# Minibinder substitutions against a Pseudomonas MXAN-0049 domain protein

The starting design was a 75-residue minibinder that lay across two faces of its target, an immunity MXAN-0049 domain-containing protein from Pseudomonas. Its early loop and neighbouring strands met an acidic and aromatic strip on the target's strands, while its two helices reached a target helix and nearby loops. Every structure and effect on binding described here was computed, not measured.

Target sequence: MKIYTITQDDKYKTLVDGEQVESLQEFATELAFREASLDPESELYSVVYNSDDKKKKASSDFYTYFRPVLILSKRAYDELIFLQDLPCLRISSPRTDDVAIFVSTVLKNAFDYEKSDYDKGPNGYVVYKPVLKLSADCTEAIFRIAESPQSLFVNQLFKDSVESKGLKGLKFREVECGI

Starting design: MKIYKSEKLAIITEEKGGFLRATAYKNGKKIASVKVPASEPNAEKKVLFKLLRKLSFKLAFVDAPFLLNFKPEEQ

The predicted pose of the binder on its target:
């Protein structure tokens, strides 16, 4: 079983918080650490292209700077059916049809404390290199772990789907995973 | 100057020359540094988020829980 972390490919345009009272980055952090929750009347969050990006960069299908909130192009959301049962957030983005989802799925007992490079911080763990142990029958396409709740992990089906559909904007890094 | 510490990681923020700089050390070795204008609204949070994004590119470091409820030691 192959598992990957996903992060932003900054060869493509990236998104950061707009100039508004409420920060999506802060809210997403609060969601990750269970200091906030989603409700149907949640705030509308404004995101903008990162002014640090060169103007020649192409549009991305994925924006990961707000993890565990993942922002997708409409096409990516439509193509990746296994994401469509995850909770959505309201956003205003430069492309008006971008979709923001919260990766709410958390797997218990997936973190290998013996092999991972981590330490304890004041409010939980600081994970430098995760190593996972997953059940052989695990089918989660995208998930988080409690020890690193802002990290997004994906399976081979997710990676193959992204690549076969020509979707851009993600970097995949293989994570050591046993059973 | 503020210091955010765990057992292996230290992040130091310092204002100098109109900029707020955040530098990360792992086991005493500098691994990343970023800055924002000190005049930016919420500059402390912005520079820490910028540092986290840079750490995610450089290492298999994927998370640091210090961004919420983390009280730095002031110097």

Binder residues 6–9 and K26 sat along target D117, D119 and Y128. The binder's first helix ran past target Q25, E26, D52 and Y65, and its second touched target T29 and F33. Each variant was compared with the reference, the best design so far, which was initially the starting design. Below, residues belong to the binder unless marked as the target's.

## P65V

P65, in the second helix, rested against target F33. With valine there, predicted binding was weaker. V65 still touched that ring, but the pose shifted: F61 and A64 gained contacts while F49 lost target E26. Proline's rigid backbone may have helped set the helix's position.

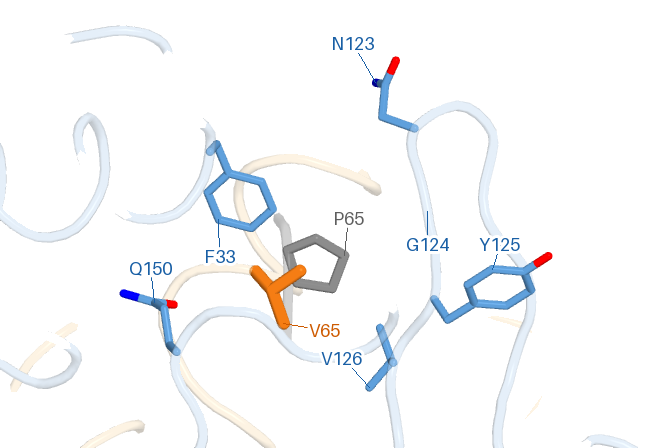
P65V near target F33, V126 and Q150, with the old side chain gray, the new one orange and target residues blue. Here and below, any dashes link polar atoms that lie close in one sampled model; the discussion ignores those that don't recur across predictions.

## L9K

L9, on the second strand, packed against target Y128. The lysine variant was a far poorer predicted binder. It could not be placed reliably on the target, perhaps because a charge suited this aromatic contact much less than a branched hydrocarbon did.

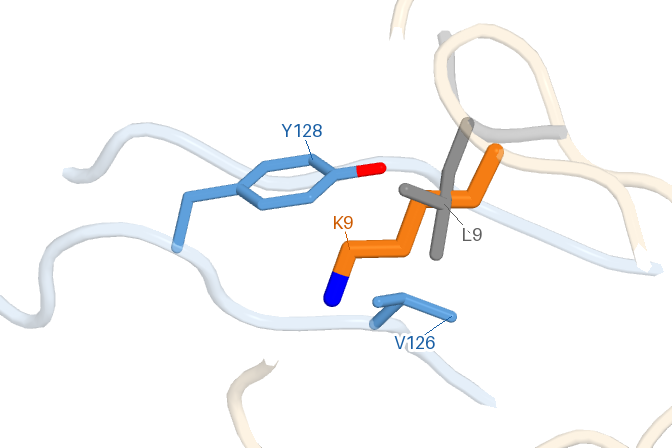
L9K beside target V126 and Y128.

## F49H

In the first helix, F49 lay against target Q25 and E26. Histidine made predicted binding much weaker, and no dependable pose emerged. Although both neighbours are polar, their side chains have hydrocarbon stretches, which a smaller, more polar ring probably covered less well.

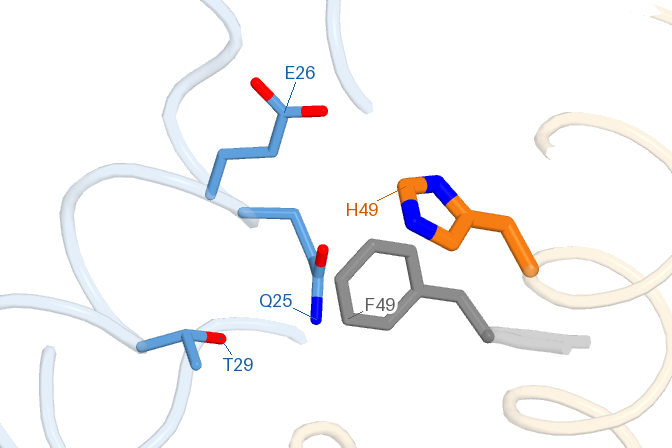
F49H with target Q25, E26 and T29.

## F61L

The loop residue F61 only grazed target V126, V127 and Y128. Leucine left predicted binding about the same. L61 packed against target T5, P130 and S151, but these new contacts brought no clear benefit, and F61 was kept.

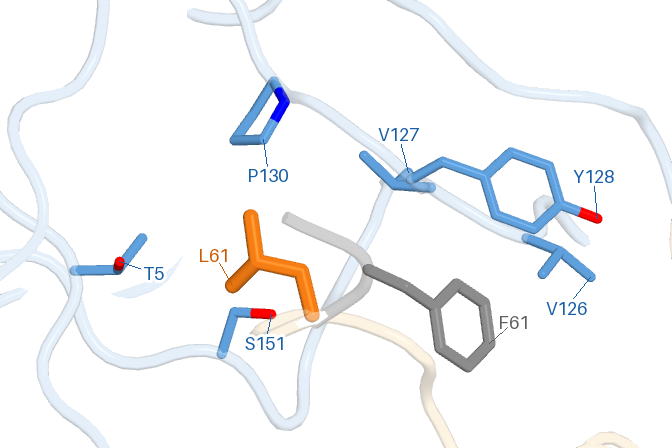
F61L among target T5, Y128, P130 and S151.

## L9D

This substitution put aspartate in place of the leucine lying on target Y128. Predicted binding was far weaker, with no trustworthy placement of the binder. Aspartate offers little nonpolar surface and favors strands poorly. Since both signs of charge had now fared badly, lost hydrophobic packing was a likely common cause.

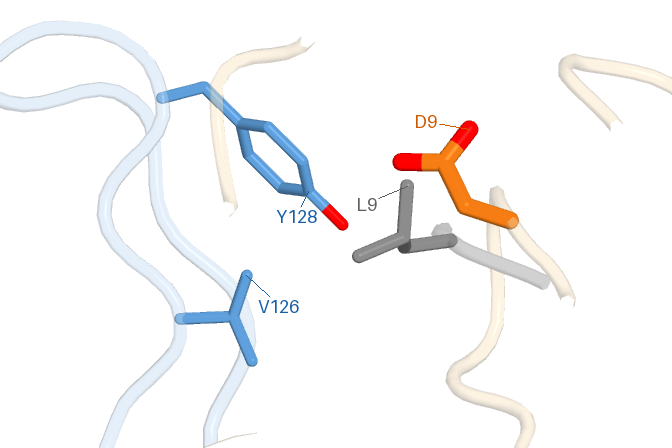
L9D next to target V126 and Y128.

## D63E

From its loop, D63 brushed several target residues, including R67, S148 and Q150. Lengthening it to glutamate made no real difference to predicted binding. E63 kept the charge and only skimmed target R67 and Q150, so the extra reach apparently found no firm partner.

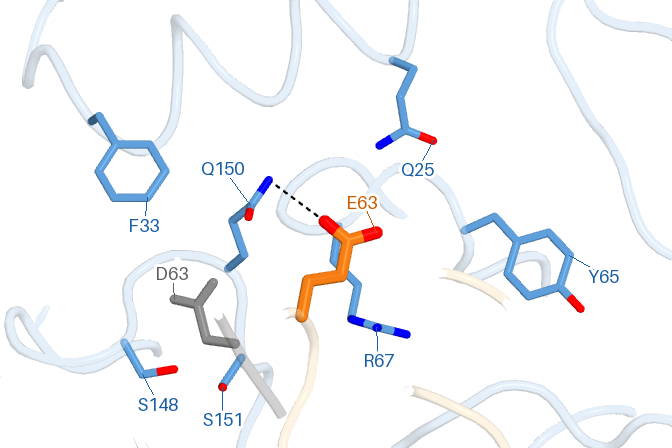
D63E near target R67, S148, Q150 and S151.

## K8F

K8, in the early loop, formed a salt bridge with target D117, hydrogen-bonded through the backbone to target D119, and packed on target D119 and Y128. Phenylalanine gave a poorer predicted binder. F8 preserved the backbone bond and the packing but could not pair with target D117. That lost charge pair probably outweighed the contacts gained by A64, L68 and N69.

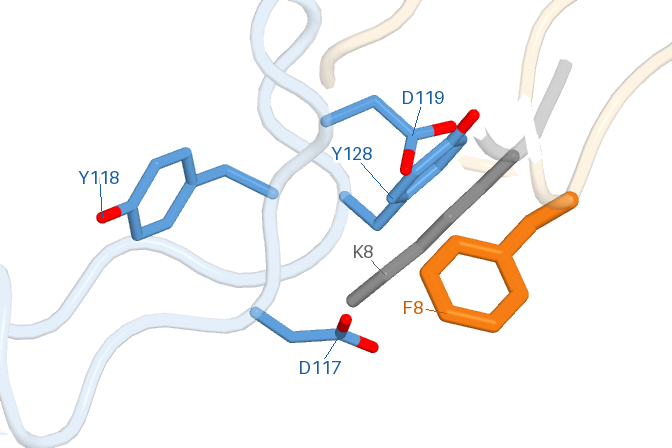
K8F with target D117, D119 and Y128.

## R53A

R53 reached from the first helix to hydrogen-bond with target Q25 and pack on target Y65. Predicted binding weakened with alanine, and the pose became uncertain. A methyl group can supply neither arginine's reach nor its hydrogen bonding, and either loss could have mattered.

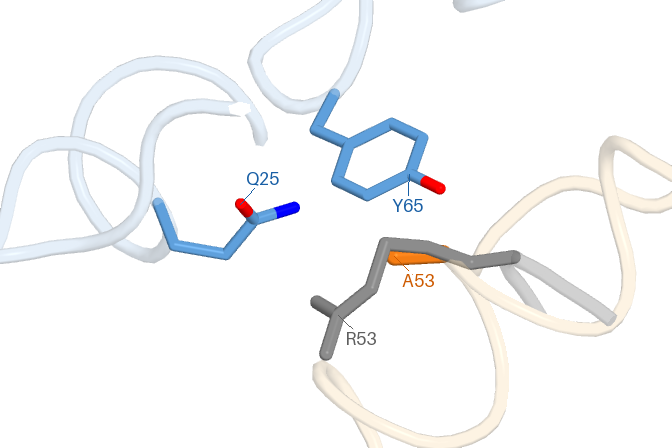
R53A alongside target Q25 and Y65.

## F49E

Here glutamate replaced the ring that covered target Q25 and E26. The variant was a poorer predicted binder and lacked a convincing pose. As with histidine, reduced nonpolar packing was a plausible cause. Repulsion from target E26 may have contributed, though the drop was smaller than for histidine.

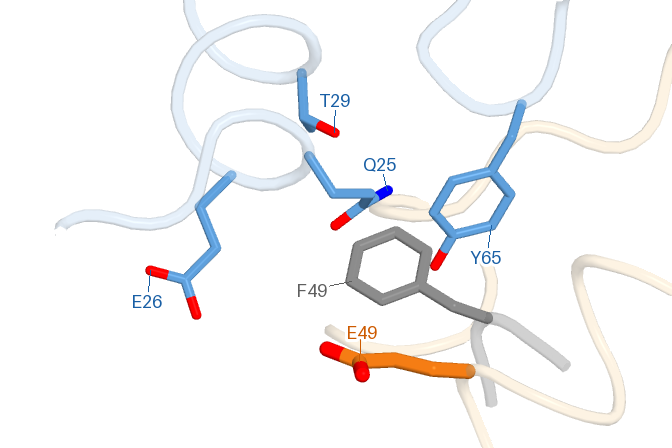
F49E facing target Q25, E26 and T29.

## K45R

K45, in the first helix, both packed against target E26 and formed a salt bridge with it. Predicted binding was essentially unchanged with arginine. R45 kept the bridge without the packing, which suggested that either positive side chain could serve here.

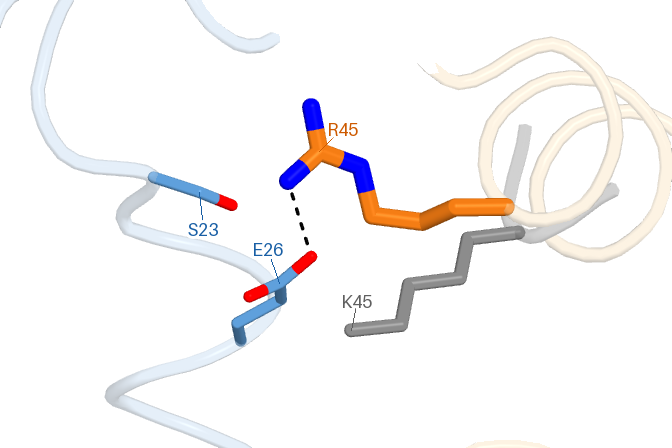
K45R near target S23 and E26.

## E7D

The loop residue E7 touched target D119, bringing two negative charges close together. Aspartate produced a comparable predicted binder. The packing disappeared and the pose shifted, but the like charges remained neighbours, so this variant did not test whether removing the repulsion would help.

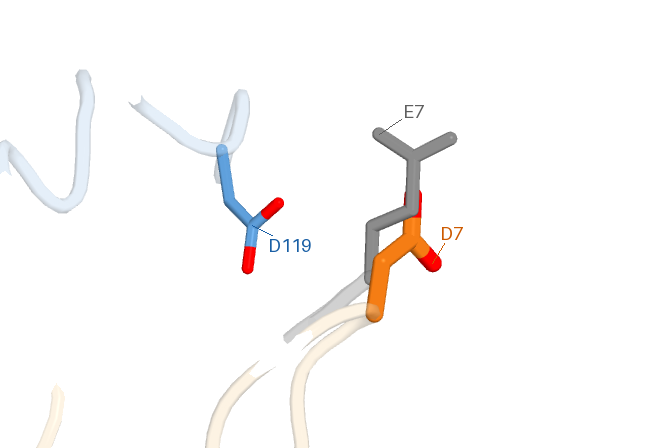
E7D beside target D119.

## S6L

S6, in the same loop, made a hydrogen bond to target D119. With leucine, predicted binding was stronger, and this variant became the reference. L6 gave up that bond and packed against target D119, G121 and V126. Backbone hydrogen bonds also appeared between L9 and target D119 and between A64 and target Q150, although the latter had turned up in unimproved variants too. Covering the nonpolar patch around target V126 probably helped seat the loop.

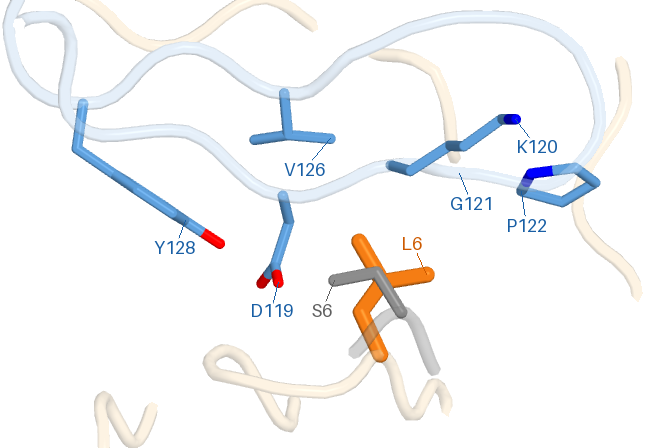
S6L with target D119, G121 and V126.

## F57I

In the reference, F57 of the first helix packed on target Q8, D10 and Y65 and made a backbone hydrogen bond to target R173. Isoleucine yielded a better predicted binder and was carried forward with S6L. I57 lost target Q8 but retained the other contacts. A more compact hydrophobic group may have fitted more easily, though the contacts alone did not explain the gain.

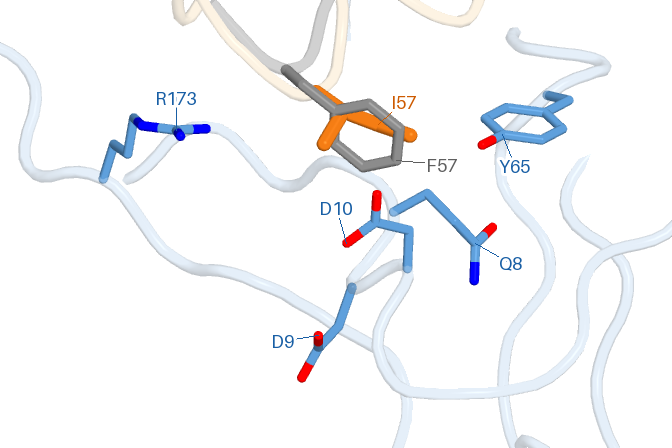
F57I among target Q8, D10, Y65 and R173.

## A60G

A60, in the loop after the first helix, made only glancing contact with target R173. Glycine strengthened predicted binding and joined S6L and F57I in the reference. G60 itself sat loosely by target T7 and R173. Elsewhere, K8 gained a hydrogen bond to the backbone of target Y118, and R53 lost contact with target V16. Glycine's backbone freedom may have let the loop settle, but no direct contact accounted for the improvement.

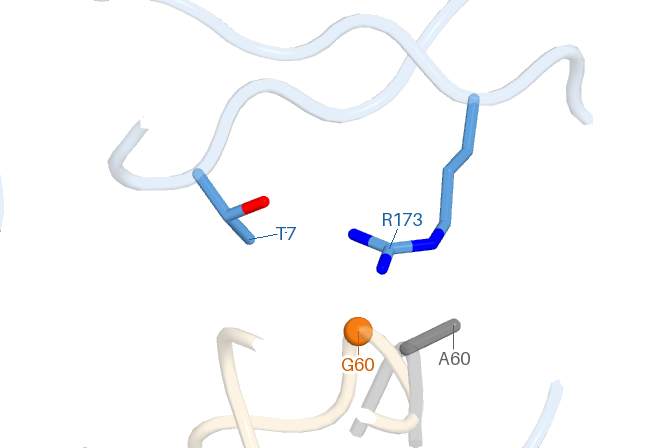
A60G near target T7 and R173.

## I57E

I57 lay against target D10 and Y65, with its backbone bonded to target R173. Changing it to glutamate weakened predicted binding. E57 kept the backbone bond and gained a hydrogen bond to target Y65, yet no longer packed on target D10. An acid close to that aspartate was probably less suitable than either hydrophobic residue, and I57 stayed.

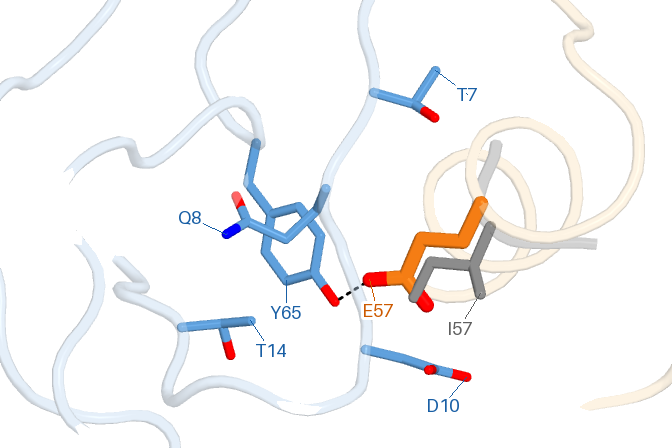
I57E with target Q8, D10 and Y65.

## L9R

In the reference, L9 packed on target Y128 and had a backbone hydrogen bond to target D119. Arginine made a much poorer predicted binder. R9 still touched the tyrosine, but the backbone bond vanished, K8 lost its bond to target Y118, and K26 lost both target D117 and Y128. A charged residue here seemed to unsettle the surrounding network, consistent with the lysine and aspartate results.

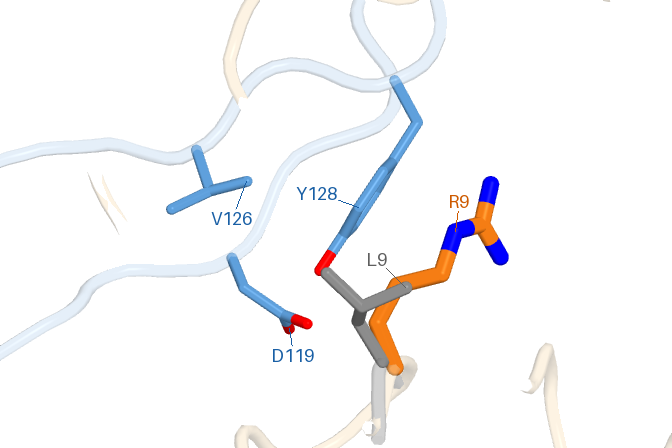
L9R beside target D119, V126 and Y128.

## G17N

G17 sat in a loop with no lasting contact with the target. Predicted binding hardly moved with asparagine. N17 likewise stayed clear of the target, and the small contact changes at L6 and P65 had no evident net effect, so glycine was retained.

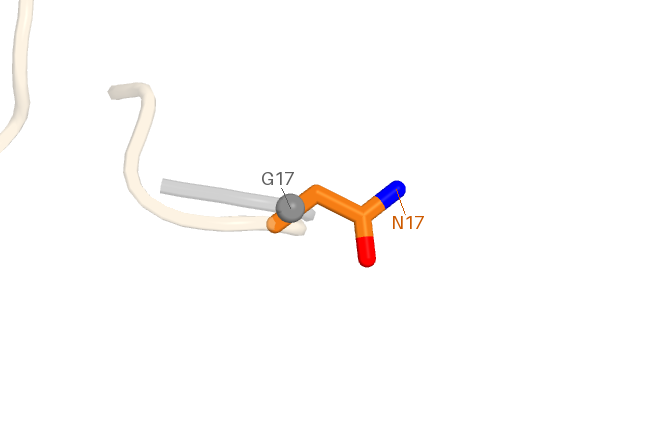
G17N, with no target residue close enough to be drawn.

## The final design

The best design combined S6L, F57I and A60G. Its predicted binding was far stronger than that of the starting design, and its interface was modelled with confidence.

Final design: MKIYKLEKLAIITEEKGGFLRATAYKNGKKIASVKVPASEPNAEKKVLFKLLRKLSIKLGFVDAPFLLNFKPEEQ

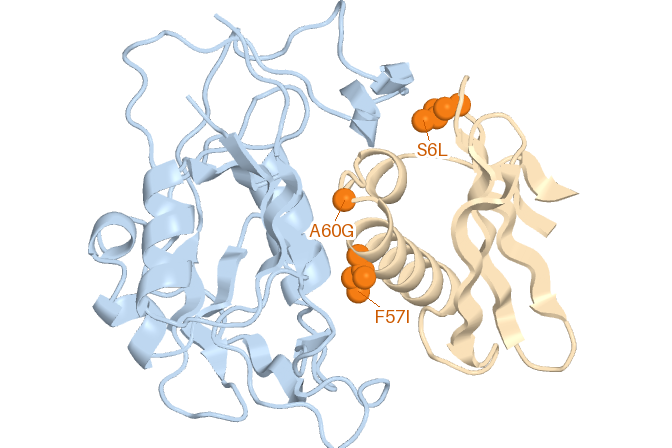
The whole final complex, with the target pale blue, the binder pale orange and the side chains that differ from the start shown as orange spheres.

## What the predictions favored against this target

Along the target's strands, the predictions favored hydrophobic packing flanked by positive charge. Leucine suited position 6, against target D119 and V126, and position 9, against target Y128. K8 and K26 both paired with target D117, and even an aromatic replacement for K8 weakened predicted binding.

On the first helix, they favored a positive residue at 45 for target E26, phenylalanine at 49 over target Q25 and E26, arginine at 53 against target Y65, and a compact hydrophobic residue at 57 by target D10 and Y65. Glycine was preferred to alanine at 60, and proline to valine at 65, near target F33. The K50 salt bridge with target D52 and the packing of V62, L68 and F70 also formed part of the final interface but were not tested. Conservative substitutions at 7, 61 and 63 changed little.

Above all, the predictions argued against charge at position 9 and polar replacements for F49, followed by an acid at 57 and truncation of R53. Polar target residues did not always call for polar partners: giving up a side-chain hydrogen bond for packing strengthened predicted binding at position 6, while the reverse exchange weakened it at 57.